# Recognition of an oxidative damage protection protein by a minibinder

A phenylalanine in a proline-rich loop marks the contact site on the target, the oxidative damage protection protein from Gemmatimonadota. A second loop and neighboring helices complete the surface facing a 71-residue helical minibinder.

Target sequence: MAVITCARCGLEGESQAFKPLPTEFGQRIYDTICKTCWAEWLKTQQQLINHYGLVPHQPKAKELLLRNMEQFLFGEGAADSIP

Starting binder: SDWEEIRRRFSGPEAESLLDFARRNPEGRRRLEETPAMRYFREAVRSGDPIAAHLAFGLLLVASEEIRRSS

Predicted starting complex, target first:
Amino acid sequence: MAVITCARCGLEGESQAFKPLPTEFGQRIYDTICKTCWAEWLKTQQQLINHYGLVPHQPKAKELLLRNMEQFLFGEGAADSIP
Amino acid sequence: SDWEEIRRRFSGPEAESLLDFARRNPEGRRRLEETPAMRYFREAVRSGDPIAAHLAFGLLLVASEEIRRSS
Repeated sequence: MAVITCARCGLEGESQAFKPLPTEFGQRIYDTICKTCWAEWLKTQQQLINHYGLVPHQPKAKELLLRNMEQFLFGEGAADSIP
Repeated sequence: SDWEEIRRRFSGPEAESLLDFARRNPEGRRRLEETPAMRYFREAVRSGDPIAAHLAFGLLLVASEEIRRSS
């Protein structure tokens, strides 16, 4: 783990030891988002799934989750996001 | 097994913590196996979509934390 300045919260924090997704977007999260902010996303992800009955392997649900993940972590002011 | 698949696909502190939780806490392991998160993970693995598997793994982490708090 490394200490980074988190792109979401702006605080110095430990990076994740685990690349969250096997994609270029996952690498960006790994490099720039602290483990605390990632944990907050995981709670938000659970809430979205429960609220909308999402099934993560279905293409539309996966797309919605990934879009909300990007907005939560990097896109502040996403007022049109699902709750 | 689902746990062997988790071990095979994921490494790092979160995966190690989850696997250690399951090893140390047989009741917690059983409860986690009954959750929708484990079903979603199993289905994601079968789909062959690694993004879906990673999303479902996040759900397993949340579910395990909820079980820890209720134990």

All structures and effects described here come from computation, not from experiment. Each candidate makes substitutions in the incumbent, the best binder so far.

## 1. Positions 10 and 55

Relative to the incumbent, tyrosine in place of Phe10 and serine in place of Leu55 seem to strongly disfavor modelled complex formation. No reliable complex emerges. Binder Phe10 has no steady partner beforehand, while Leu55, in helix 5, makes a backbone hydrogen bond to target Gln45. Serine retains that backbone, so lost hydrophobic bulk is a likelier cause.

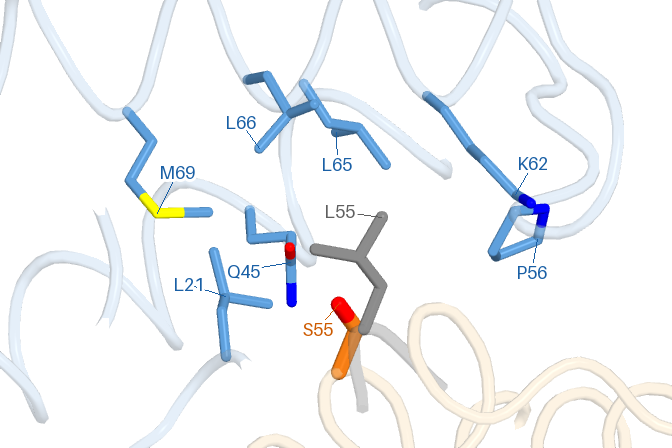
Serine in place of Leu55 near target Leu21, Gln45 and Leu66, with the old side chain gray, the new orange and target residues blue. Dashes in these pictures mark polar contacts in a single prediction; the text counts only contacts that most of the models share.

## 2. Positions 55 and 59

Serine in place of Leu55 and alanine in place of Leu59 versus the incumbent: a large predicted binding advantage to the incumbent. Binder Leu59 normally rests against target Gln45, Gln46 and Ile49. Shortening both leucines leaves no convincing pose, probably by stripping helix 5 of nonpolar surface.

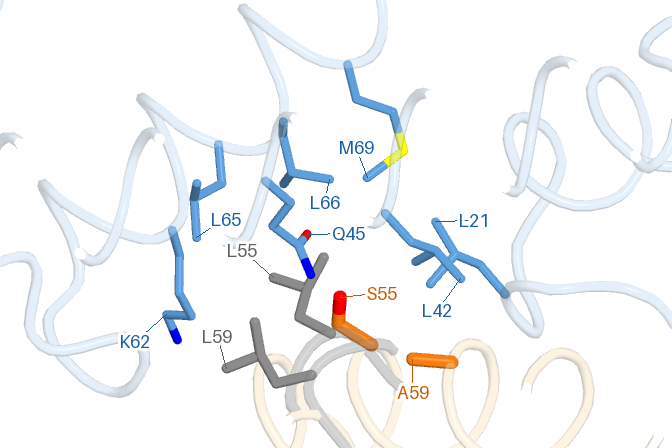
Serine in place of Leu55 and alanine in place of Leu59, near target Leu42, Gln45 and Leu66.

## 3. Positions 34, 40 and 56

The model suggests that glycine in place of Glu34, tryptophan in place of Tyr40 and valine in place of Ala56 leave affinity higher than before. In helix 4, the tyrosine meets target Val55 and Pro56; the broader tryptophan spans Ile49, Pro56 and His57, plausibly burying more surface. The new valine grazes target Pro56, and the glycine has no steady partner. All three substitutions are retained.

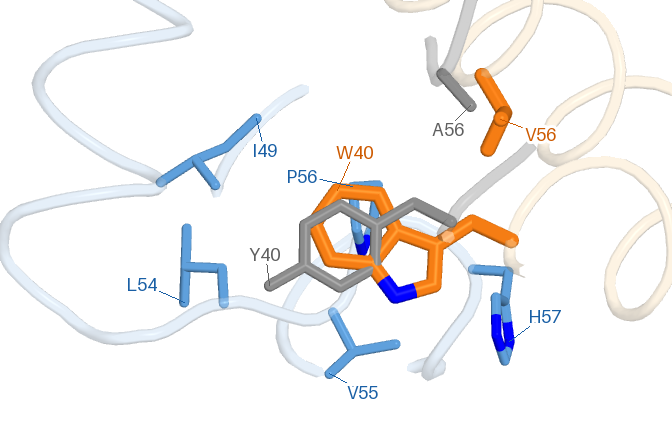
Tryptophan in place of Tyr40 and valine in place of Ala56, near target Ile49, Pro56 and His57.

## 4. Positions 10, 52 and 55

Relative to the incumbent, histidine in place of Phe10, lysine in place of Ala52 and phenylalanine in place of Leu55 are predicted to disfavor complex formation. Position 10 releases target Phe18, and position 52 leaves target His57. Position 55 trades target Leu21, Lys62 and Leu66 for a patch around Ile49 and Pro56. The binder shifts, perhaps to accommodate the added bulk.

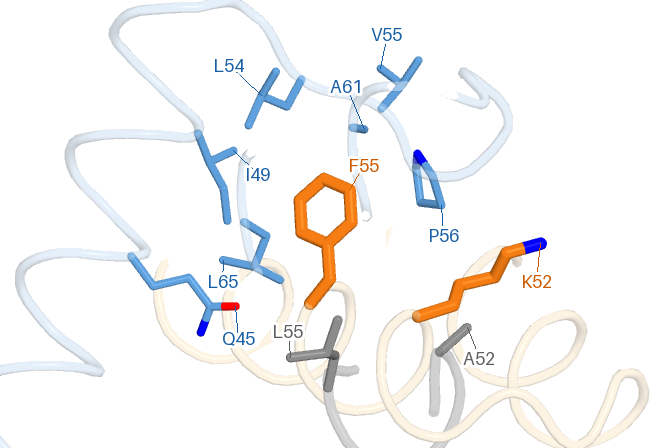
Phenylalanine in place of Leu55 and lysine in place of Ala52, near target Ile49, Pro56 and Leu65.

## 5. Positions 44, 55 and 57

Isoleucine in place of Ala44, arginine in place of Leu55 and tryptophan in place of Phe57 versus the incumbent: predicted binding heavily favors the incumbent. The original residues touch target His57, Leu66 and Phe18, respectively. The candidate cannot be placed reliably, possibly because arginine brings charge into a largely hydrophobic patch.

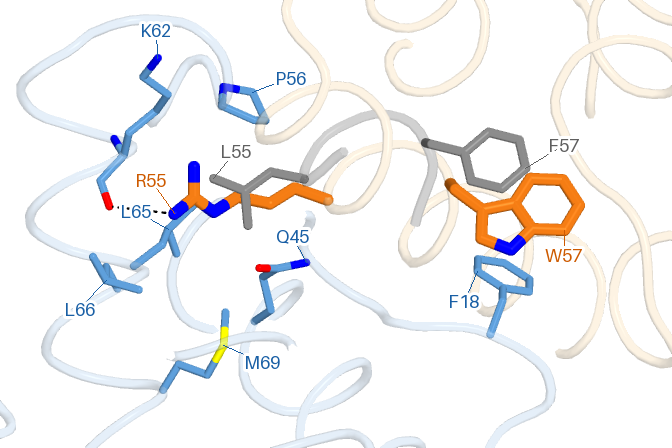
Arginine in place of Leu55 and tryptophan in place of Phe57, near target Phe18, Lys62 and Leu66.

## 6. Positions 14 and 36

The model suggests that isoleucine in place of Glu14 and arginine in place of Pro36 raise affinity. Isoleucine, in helix 2, keeps glutamate's contacts with target Ala17 and Phe18 and may suit these nonpolar partners better. Arginine reaches from helix 4 to hydrogen-bond with target Asn50, where proline offers no steady contact. Both carry forward.

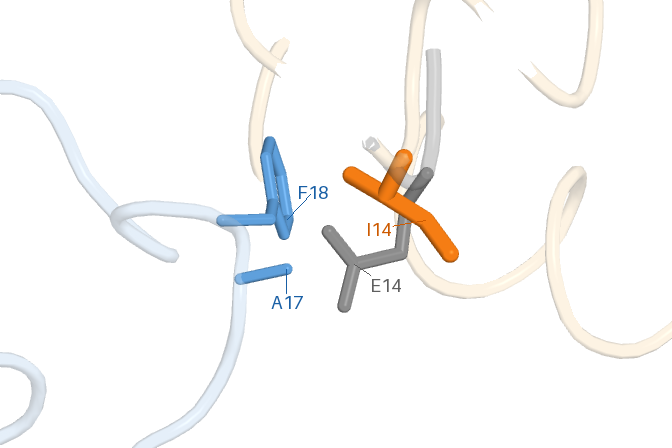
Isoleucine in place of Glu14, beside target Ala17 and Phe18.

## 7. Positions 43, 51 and 61

Relative to the incumbent, tyrosine in place of Glu43, serine in place of Ile51 and tyrosine in place of Leu61 strongly disfavor computed complex formation. Position 43 loses its hydrogen bond to target His57, and position 61 leaves target Phe18. Serine only brushes the target, whereas isoleucine nestles against its Pro22, Thr23 and Lys62. Each loss may contribute.

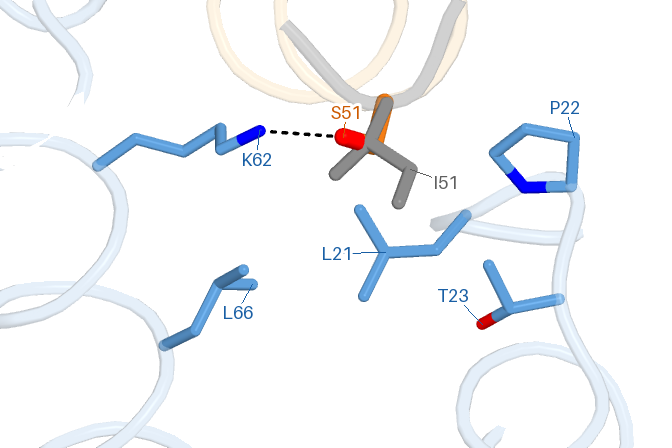
Serine in place of Ile51, near target Pro22, Thr23 and Lys62.

## 8. Positions 52, 54 and 59

Leucine in place of Ala52, serine in place of His54 and tyrosine in place of Leu59 versus the incumbent: roughly a tie in predicted binding. Serine gives up target Pro20 and Pro22, but leucine adds target Pro56 and tyrosine hydrogen-bonds to target Asn50. Gains and losses may cancel, and the incumbent stays.

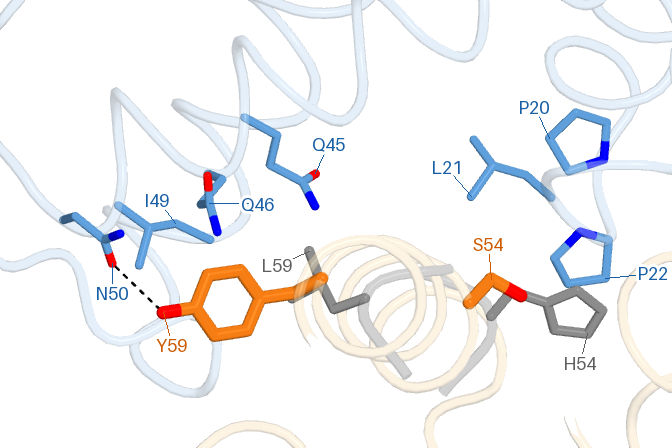
Tyrosine in place of Leu59 and serine in place of His54, near target Leu21, Ile49 and Asn50.

## 9. Positions 10, 36 and 52

The model suggests that methionine in place of Phe10, phenylalanine in place of Arg36 and asparagine in place of Ala52 leave affinity far lower. No dependable pose results. Phenylalanine cannot reproduce the hydrogen bond to target Asn50, and polar asparagine may fit poorly against target His57.

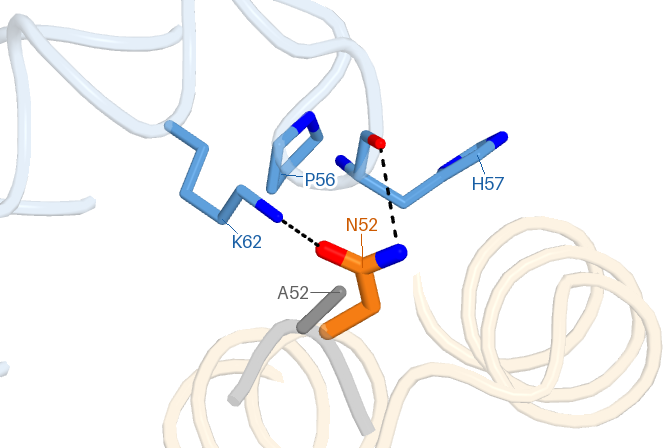
Asparagine in place of Ala52, near target Pro56, His57 and Lys62.

## 10. Positions 14 and 55

Relative to the incumbent, glutamine in place of Ile14 and serine in place of Leu55 are expected to greatly disfavor complex formation. Polar side chains replace hydrophobic ones that face target Ala17 and Phe18, and target Leu65 and Leu66, respectively. That mismatch may explain why no credible complex appears.

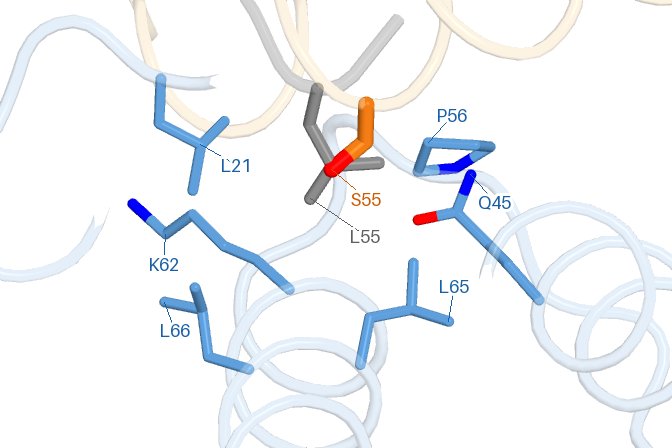
Serine in place of Leu55, near target Leu21, Leu65 and Leu66.

## 11. Positions 40, 51 and 61

Tyrosine in place of Trp40, leucine in place of Ile51 and tryptophan in place of Leu61 versus the incumbent: the incumbent leads widely in predicted binding. The smaller ring at 40 loses target Val55 and His57, position 51 leaves target Pro22 and Thr23, and position 61 trades target Phe18 for Leu42. Both target loops appear less well held.

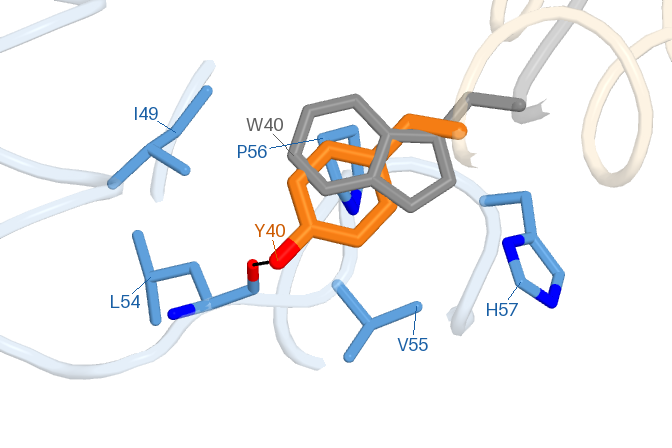
Tyrosine in place of Trp40, near target Ile49, Val55, Pro56 and His57.

## 12. Positions 52 and 61

The model suggests that glutamate in place of Ala52 and glycine in place of Leu61 lower affinity sharply. Glutamate still touches target His57, but binder Trp40 and Ala44 no longer do, which hints at crowding. Glycine forfeits contact with target Phe18 and may loosen helix 5.

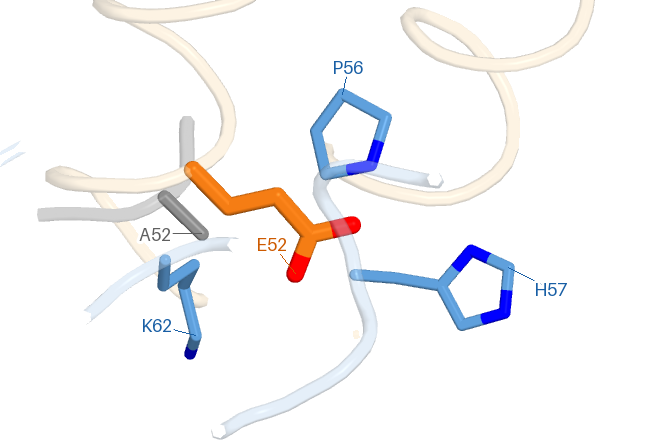
Glutamate in place of Ala52, near target Pro56, His57 and Lys62.

## 13. Positions 11 and 14

Relative to the incumbent, proline in place of Ser11 and lysine in place of Ile14 seem to favor modelled complex formation. Lysine, a hydrocarbon stem tipped with an amine, preserves packing against target Phe18 and adds hydrogen bonds to the backbone of target Lys19 and Pro20. Proline has no steady partner but may stiffen its loop. Both are kept.

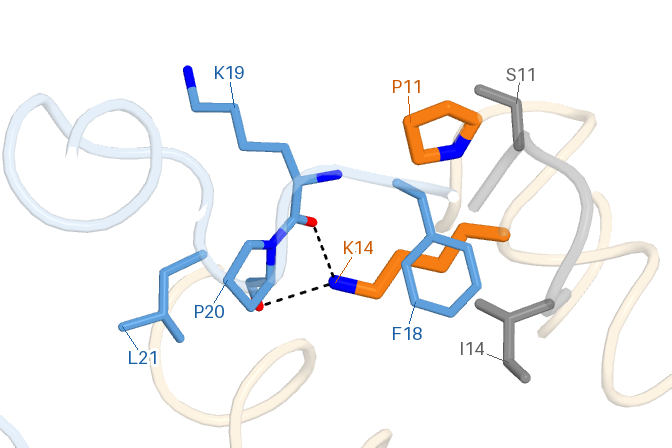
Lysine in place of Ile14 and proline in place of Ser11, near target Phe18, Lys19 and Pro20, with the old binder superposed on the new pose.

## 14. Positions 36 and 57

Asparagine in place of Arg36 and methionine in place of Phe57 versus the incumbent: a large advantage to the incumbent in computed binding. Neither newcomer holds a steady contact. Asparagine is probably too short to reach target Asn50, and methionine lacks the ring that lies against target Phe18.

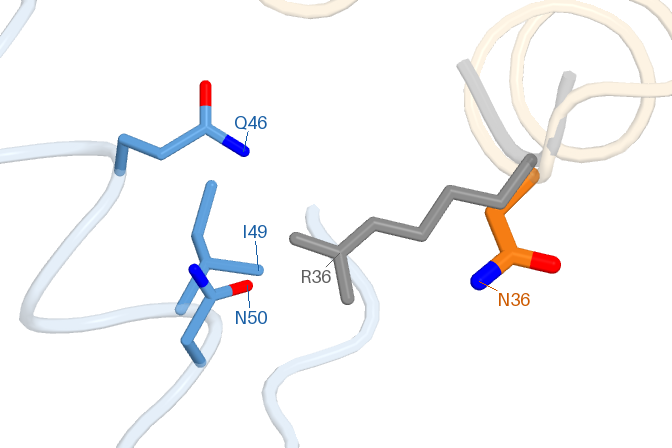
Asparagine in place of Arg36, near target Gln46, Ile49 and Asn50.

## 15. Positions 27, 47 and 51

The model suggests that serine in place of Glu27, glutamine in place of Ser47 and valine in place of Ile51 leave affinity higher. Serine has no steady partner, and glutamine skims target His57. Valine exchanges firm packing against target Thr23 for light contacts there and nearby, while binder Leu55 regains target Leu21. These small changes do not clearly explain the gain. All three carry forward.

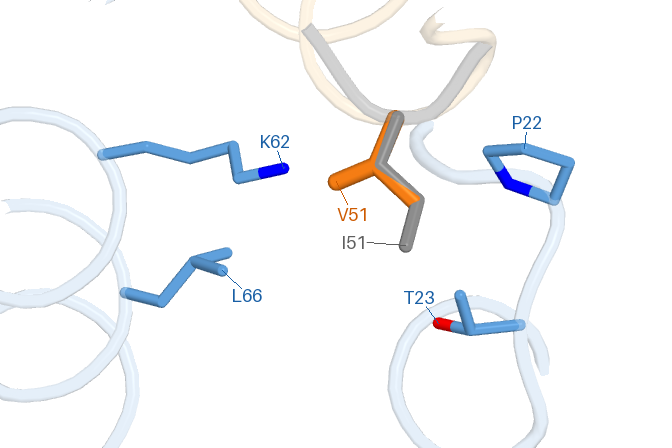
Valine in place of Ile51, near target Pro22, Thr23, Lys62 and Leu66.

## 16. Positions 14, 51 and 54

Relative to the incumbent, glutamate in place of Lys14, isoleucine in place of Val51 and glutamine in place of His54 are predicted to strongly disfavor complex formation. Glutamate cannot donate lysine's hydrogen bonds to the backbone of target Lys19 and Pro20. Glutamine now bonds there instead, apparently without compensating, and binder Ser17 loses target Phe18.

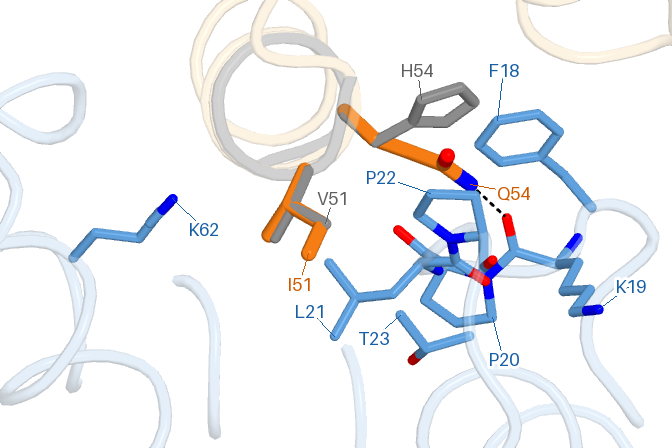
Glutamine in place of His54 and isoleucine in place of Val51, near target Lys19, Pro20 and Pro22.

## 17. Positions 13, 55 and 59

Alanine in place of Pro13, glycine in place of Leu55 and methionine in place of Leu59 versus the incumbent: the incumbent is far ahead in predicted binding. No trustworthy pose remains. Glycine is the likeliest cause, since it removes the side chain that meets target Leu21, Lys62 and Leu66.

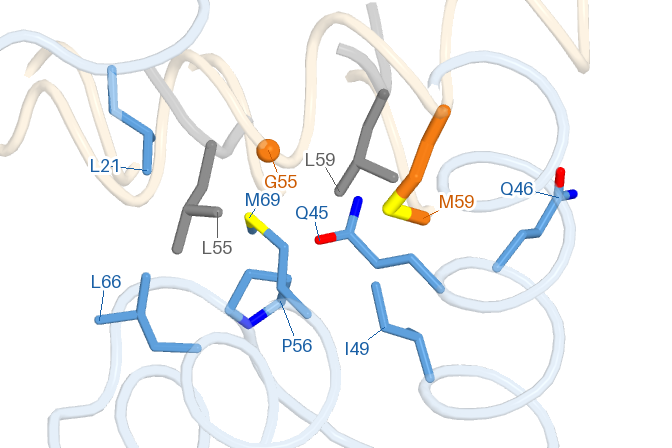
Glycine in place of Leu55 and methionine in place of Leu59, near target Leu21, Ile49 and Leu66.

## 18. Positions 36, 51 and 52

The model suggests that leucine in place of Arg36, methionine in place of Val51 and glutamate in place of Ala52 leave affinity much lower. The bound arrangement is uncertain. Leucine's side chain cannot hydrogen-bond to target Asn50, and the longer residues may crowd target Pro22 and His57.

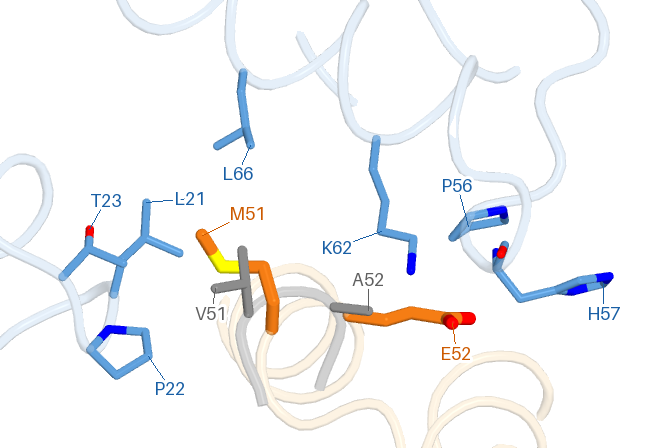
Glutamate in place of Ala52 and methionine in place of Val51, near target Pro22, His57 and Lys62.

## What the target asks of a binder

Candidate 15 is the best overall, with predicted binding far better than the starting design's.

Final binder: SDWEEIRRRFPGPKAESLLDFARRNPSGRRRLEGTRAMRWFREAVRQGDPVAAHLVFGLLLVASEEIRRSS

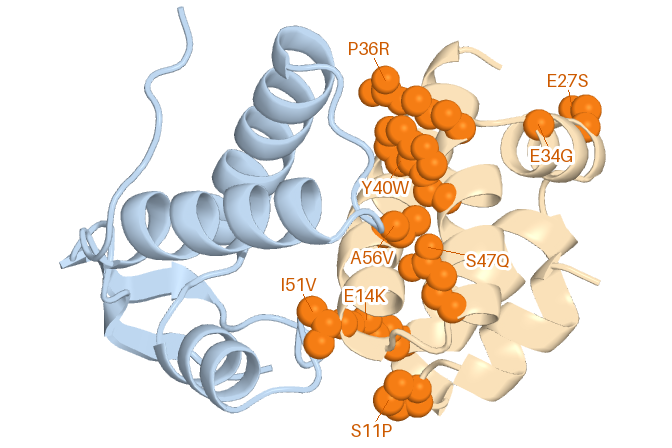
The final complex, with the target pale blue, the binder pale orange and side chains that differ from the start as orange spheres.

No substitution is tested alone, so individual preferences are inferences. The predictions favor a hydrophobic face on helix 5: Leu55 against target Leu21 and Leu66, Leu59 against target Ile49, and Phe57 and Leu61 around target Phe18. They also favor a broad aromatic at binder position 40, covering target Val55 to His57. Long hydrogen-bond donors complete the interface, with binder Lys14 reaching the target's loop backbone and binder Arg36 reaching target Asn50.

Valine appears to suit binder position 51, and position 52 seems best kept nonpolar, while positions 54 and 59 show some latitude. The predictions argue against replacing binder Leu55 with a small, charged or aromatic residue, removing its Arg36, or giving up the packing around target Phe18.